The target is a bacterial EndoU nuclease domain-containing protein from Bacillota, possibly a single domain of it: MVHNADYSTVVTPDMENKILEGERVGSSNRIKGGHSPKINDANPKYSVEVQQTFPDGTKKIKFITEFPDGNVSKIKTSTIFPDNWSDAKIIDSIKQVGDGVPIGKRIADNSYLYRDIIDGVQIEVIKQGNNVIAGYPTGGGTTGLPTGFTSK

The starting design is a minibinder of 94 residues: LRPTAGTSALEIIRHAAEFIETASSPEARALLIEVHGIYQRELEIDPVDELDDGFPPGGLSPEAQALNDAKFEELRVLSERSARVAAKIHAVLQ

Structure prediction before any mutation:
Amino acid sequence: MVHNADYSTVVTPDMENKILEGERVGSSNRIKGGHSPKINDANPKYSVEVQQTFPDGTKKIKFITEFPDGNVSKIKTSTIFPDNWSDAKIIDSIKQVGDGVPIGKRIADNSYLYRDIIDGVQIEVIKQGNNVIAGYPTGGGTTGLPTGFTSK
Amino acid sequence: LRPTAGTSALEIIRHAAEFIETASSPEARALLIEVHGIYQRELEIDPVDELDDGFPPGGLSPEAQALNDAKFEELRVLSERSARVAAKIHAVLQ
């Protein structure tokens, strides 16, 4: 019996793009998300400055990208997954964390927080129902709840 | 490596230091120095990003929030300047 392909947690194609490449925010040219290790200076789509490398192999970075209309984004600060994590591993790990037991609830948008360690990386996932609305590495060592979440 | 009229704004920023060394005119060099300086300043500004999904809402005091708003305003102004400088670089390279 193979369970690694039978997640209840859903990551839509748009959410996959937000998590991995980052999503443009309207006319402000700010970015949401962007957690893929493909966000590095070897990738001509980005300009990246590494701010901190964490013991679990994740990194805090500042990056810019160019949108299809030629506009350059505002600088985004993000934490990216380890360099050896593929897109598939990232998304599967987010689904695995999201299929766990929630540790908090945010009433404002009826979302739930999940946190777990996958291959040494601490990951937080936020879901509305079964749909992921956020998935990201924390850099490790997080024990509290983000504001707006109460214990579940 | 030299910038051309087809060189994107991102490529100008990525390679600004090299382009400064190879610029074909004093006008192009001055504009490349300016866009490079803007980018270096943008890297120094470190706001708390409220669009980050892990950002704790309401996690800043009113004083810290005001300082953070000022950081984002400086970034907005720098971004607008950077776009204007990039456009001038393209015009000089025509």

The site consists mostly of strands and loops. The binder's helices cover a hydrophobic patch formed by target I64, V72 and I75, while a long, acidic binder loop runs past target lysines such as K18, K62 and K76. Every structure here is a computed model, and every binding outcome is a prediction rather than a measurement.

Is binding preserved, improved or reduced when the binder takes R14S, L43H, L51Q and P57Q together? It is predicted to be greatly reduced. In the starting design, binder R14 in the first helix hydrogen-bonds to the backbone of target D41, N43 and Y46. Binder L43 in the second helix rests against target E49 and I75. In the binder's loop, L51 lies against target R30 and K32, while P57 has no lasting contact. The variant cannot be placed reliably on the target, and no single substitution can be blamed. We keep the starting design.

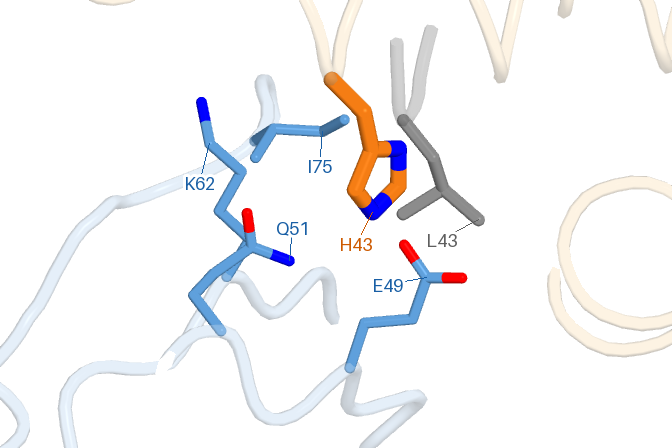
Binder L43H is shown with the old side chain in gray, the new one in orange, and target E49, Q51, K62 and I75 in blue. In every panel, a dashed line is a polar contact in that particular model; the text goes by what most predictions agree on, which may be fewer bonds.

In what direction, if any, would I13T, R14A, Y39A and L43K move binding? Sharply downward, the prediction says, again without a convincing bound arrangement. Binder I13, Y39 and L43 had together covered the hydrophobic patch, and Y39 had hydrogen-bonded to target S47. Smaller or more polar side chains plausibly cover that patch poorly, and alanine cannot supply the side-chain hydrogen bonds of binder R14. These effects cannot be separated, and the starting design stays.

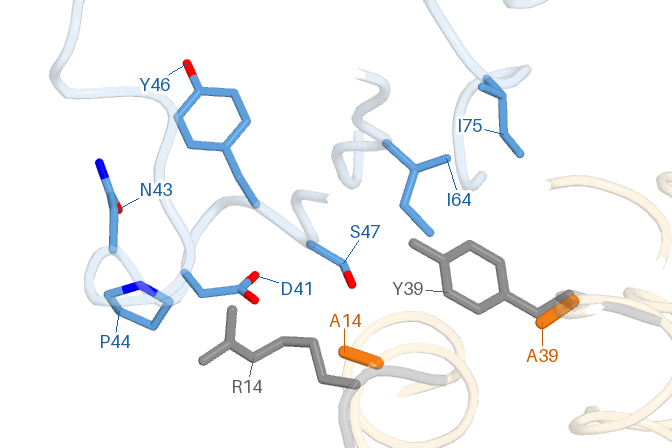
Binder R14A and Y39A are laid onto the earlier pose, beside target D41, N43, Y46, S47, I64 and I75.

What happens when the binder carries G58S in its long loop? Predicted binding improves. The glycine only grazes target T147, and the serine grazes T147 and G148, which explains little. Elsewhere, binder L51 moves from target R30 to P146, the backbone of binder D52 gains a hydrogen bond to target K18, and binder D49 loses its salt bridges. Serine is less flexible than glycine, so it may favor a different loop shape. G58S is carried forward.

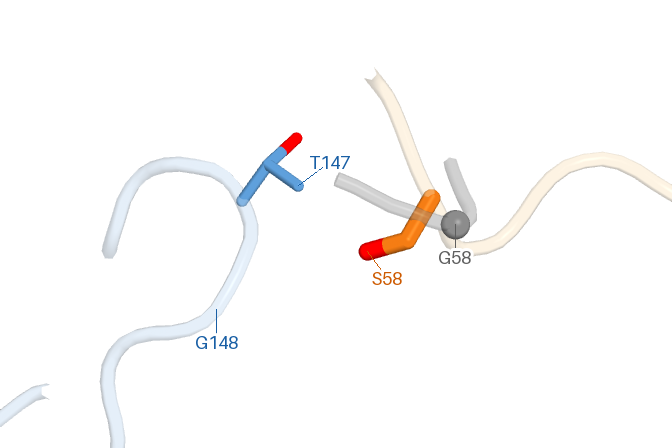
Binder G58S is shown beside target T147 and G148.

For the D52K variant, in the same loop, which way does binding go? Downward: modelled binding deteriorates. The aspartate forms a salt bridge with target K76 and hydrogen-bonds to target H35 and the backbone of G33. The lysine merely leans on target Y136, and the backbone bond to target K18 goes too. A positive charge probably suits this spot poorly, since the surrounding groups complement a carboxylate. D52 stays.

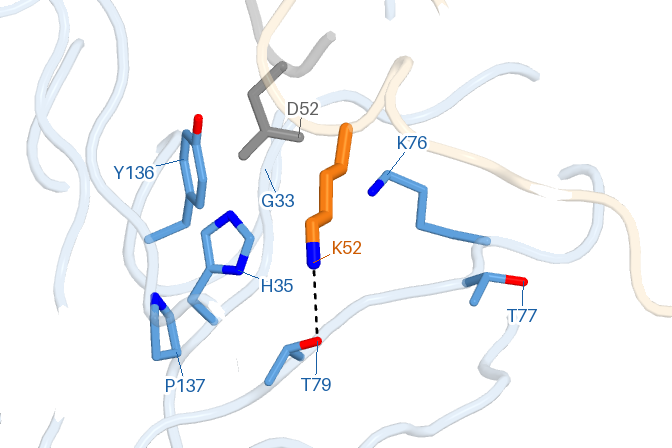
Binder D52K is shown among target G33, H35, K76 and Y136.

Does L43Y hurt the binder's binding? Yes, it is predicted to hurt badly. Yet tyrosine, like leucine, sits against target E49, K62 and I75 and keeps the backbone hydrogen bond to K62, so the contacts do not explain the loss. One possibility is that a large, rigid ring fits awkwardly here. The best design so far keeps its leucine.

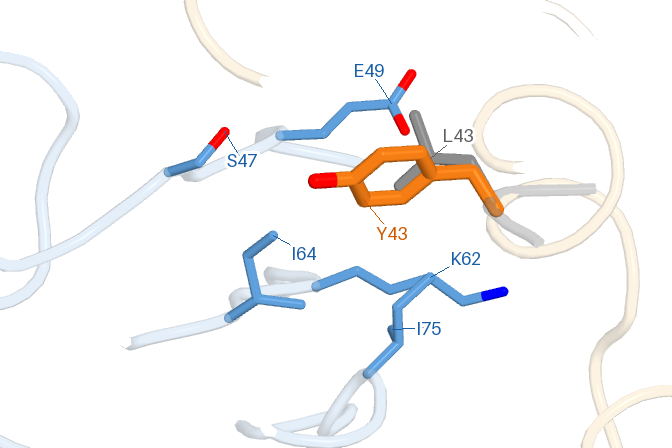
Binder L43Y is shown with target S47, E49, K62, I64 and I75.

Is I45Y affinity-enhancing, affinity-reducing or affinity-neutral? It is computed to be roughly neutral. Either residue at this binder loop position hydrogen-bonds to target K62 through its backbone. An interaction made by the main chain can survive a change of side chain, which probably explains the tolerance. The substitution is not kept.

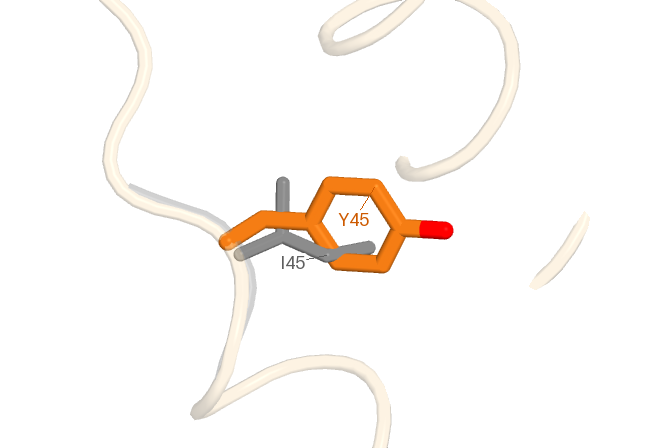
Binder I45Y is shown with no target residue close enough to draw.

Is binding preserved, improved or reduced following D49E in the binder's loop? It is predicted to improve. In the best design so far, the aspartate has no steady partner. Glutamate, longer by one methylene, lies against target K76 and T77 and hydrogen-bonds to the T77 backbone. The extra reach may help, or aspartate may simply suit this loop poorly. D49E is carried forward.

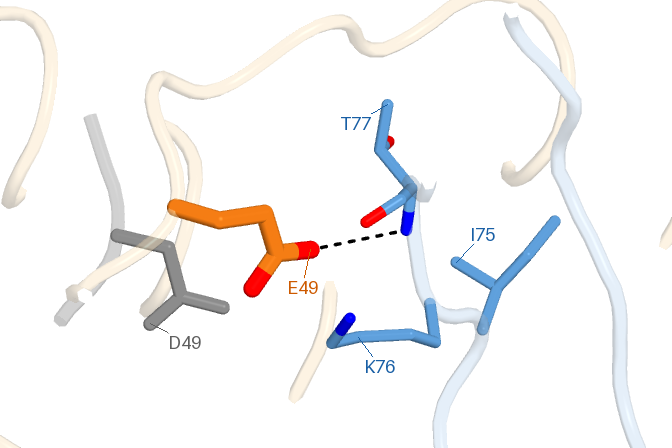
Binder D49E is shown near target I75, K76 and T77.

In what direction, if any, would L75M in the binder's third helix move binding? Downward, by prediction. The leucine nestles against target I75, whereas methionine hardly touches it. Among other shifts, binder Y39 gains contact with target I75 but loses its hydrogen bond to target S47, and binder D46 loses a salt bridge to target K60. Branched leucine may fit this patch more snugly than flexible methionine. Leucine stays.

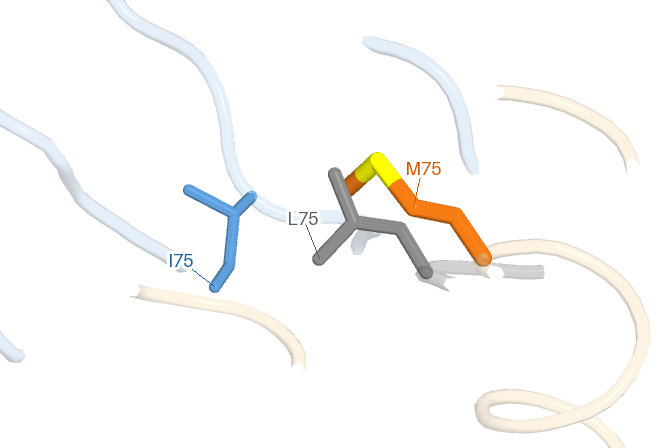
Binder L75M is shown next to target I75.

What happens when the binder carries R2K, T7M, A9S and E49G? Predicted binding deteriorates severely, and no dependable pose emerges. Binder R2 and T7 had no steady contacts, and A9 only brushed target E66 and V72. Binder E49 did engage target K76 and T77, and glycine could also loosen the loop. That makes E49G a suspect, but the other substitutions may share the blame. None is kept.

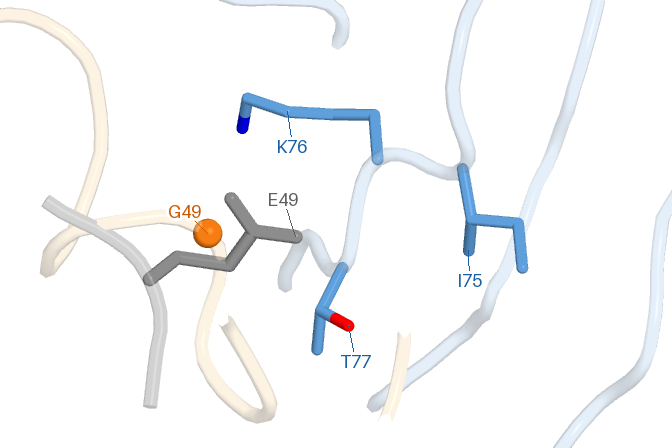
Binder E49G is shown with target I75, K76 and T77.

For the S82R variant, what is the direction of any change? Upward: modelled binding improves. Serine at this position in the third helix has no stable contact, while arginine reaches the backbone of target S73 and hydrogen-bonds to it. A long hydrogen-bond donor suits an exposed backbone carbonyl, which plausibly explains the gain, even though binder D46 loses its salt bridge to target K62. S82R joins the best design so far.

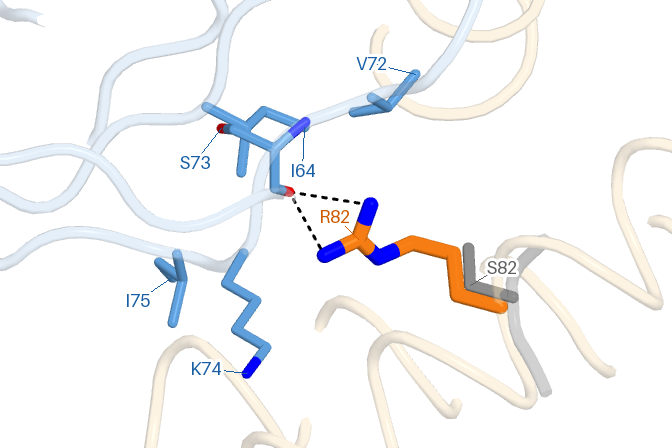
Binder S82R is shown with target I64, V72, S73, K74 and I75.

Does S58H hurt binding? No, predicted binding is essentially unchanged. Serine by now lies against target P146 and T147, with a backbone hydrogen bond to T147, and histidine does the same. Those contacts seem to depend little on which of these side chains is present. We keep the serine.

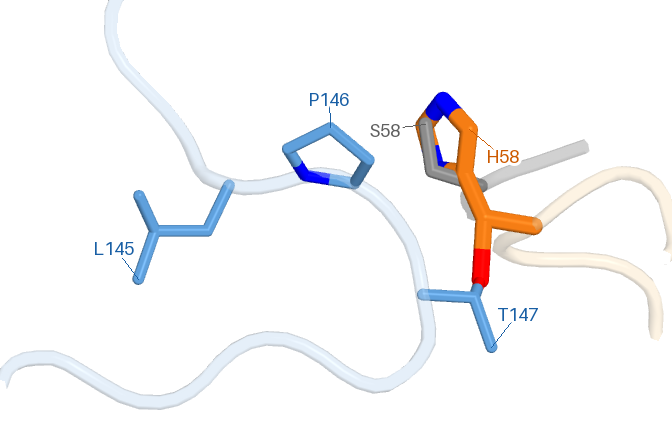
Binder S58H is shown beside target L145, P146 and T147.

How should we categorise A9S, L43M, P56E and S79F together: enhancing, reducing or neutral? They are about neutral for predicted affinity. Binder positions 9 and 56 stay at the fringe of the interface. Methionine retains leucine's contacts with target E49, K62 and I75, and phenylalanine extends the contact at binder position 79 from target K74 to N29 and S73 as well. A broader contact need not bring a gain, though opposing effects could be cancelling here. The set is left behind.

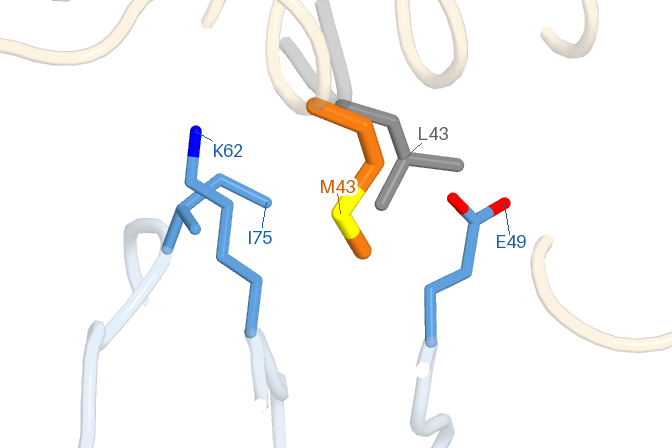
Binder L43M is shown against target E49, K62 and I75.

Is binding preserved, improved or reduced following E49S in the binder? It is predicted to be preserved. Serine gives up glutamate's hydrogen bond to the backbone of target T77 and scarcely reaches that residue. Meanwhile binder D46 and D52 regain salt bridges to target K62 and K76, respectively, which may compensate. The T77 bond therefore looks dispensable, and the earlier gain from D49E may owe something to removing aspartate. Glutamate stays in the best design so far.

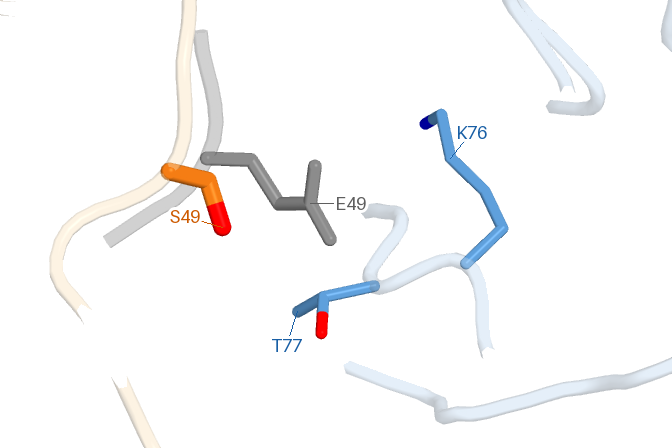
Binder E49S is shown near target K76 and T77.

In what direction, if any, would R14K, Y39W, E49Q and P57N move binding? Upward, according to the prediction. Lysine keeps arginine's hydrogen bonds to the target backbone and also settles against target D41, Y46 and S47. Tryptophan still covers target I64 and I75, without tyrosine's hydrogen bond to target S47. Glutamine touches target T77 without bonding to it, and binder position 57 loses its backbone bond to target T147. Elsewhere, the salt bridges from binder D46 and D52 return, and binder L51 meets target I126. Closer packing may outweigh the lost bonds, but no substitution earns the credit alone. All four are carried forward.

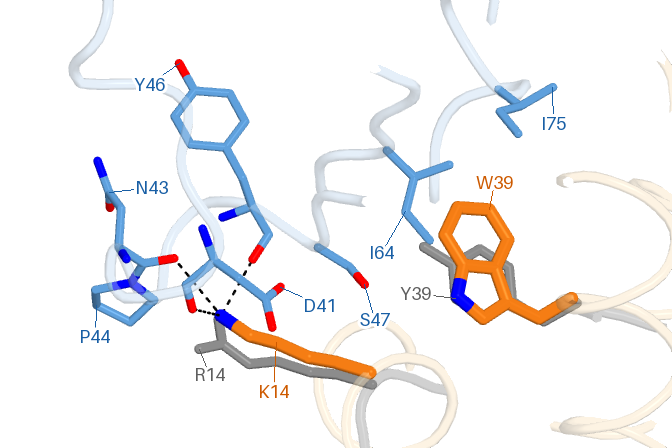
Binder R14K and Y39W are shown with target D41, N43, Y46, S47, I64 and I75.

What happens when the binder carries L43N? Binding is expected to stay about level. Asparagine keeps contact with target E49 but lets go of K62 and I75. Binder W39 and E42 pick up contacts with target S47 and I75, respectively, perhaps making up the difference. In this setting, then, position 43 need not be hydrophobic, which fits the idea that tyrosine's trouble is its bulk. The substitution is not kept.

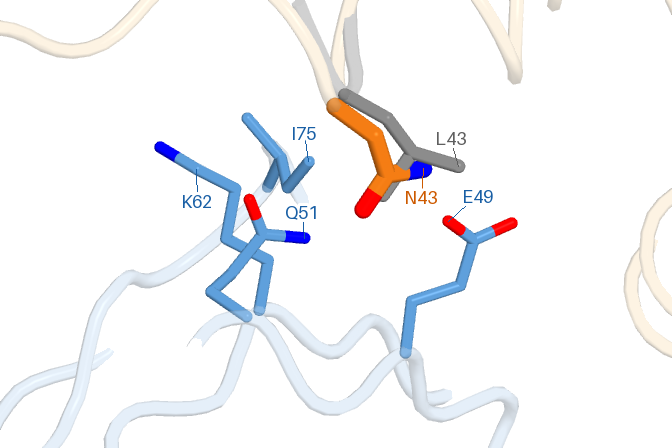
Binder L43N is shown with target E49, Q51, K62 and I75.

The best design overall carries R14K, Y39W, D49Q, P57N, G58S and S82R. It is predicted to bind far better than the start, through a confidently modelled interface. Its sequence is: LRPTAGTSALEIIKHAAEFIETASSPEARALLIEVHGIWQRELEIDPVQELDDGFPNSGLSPEAQALNDAKFEELRVLSERRARVAAKIHAVLQ

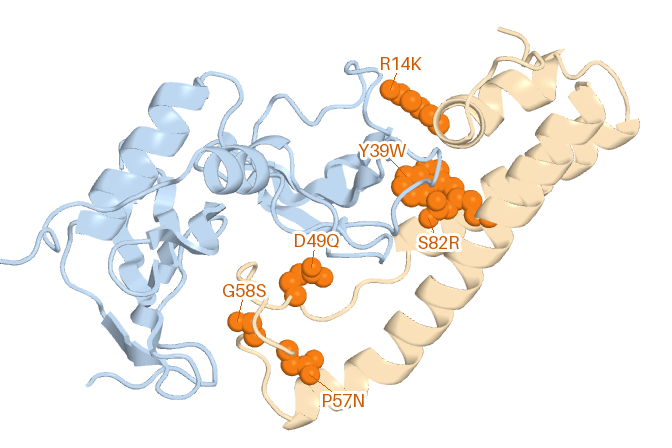
The final complex is shown with the target in pale blue, the binder in pale orange, and the side chains that differ from the start as orange spheres.

So what does this target want from a binder? The predictions favor hydrophobic cover over target I64, V72 and I75, supplied by binder L10, I13, W39 and L75, with leucine preferred to methionine at 75. They also favor long hydrogen-bond donors that reach the target's backbone: lysine or arginine at binder position 14, and arginine at 82. In the loop they favor serine over glycine at 58, with histidine doing about as well, and acidic residues facing the target's positive charges. Binder D46 pairs with target K60 and K62, binder D52 with target K76, and binder D53 with target R106, although only D52 is tested directly.

There is more latitude at binder position 45, which acts through its backbone, and at 49, where glutamate, serine and, in combination, glutamine all serve. Binder position 43 accepts leucine, asparagine and, in combination, methionine. The predictions argue against tyrosine at 43, lysine at 52 and aspartate at 49, and against stripping several side chains from the helical contact face at once.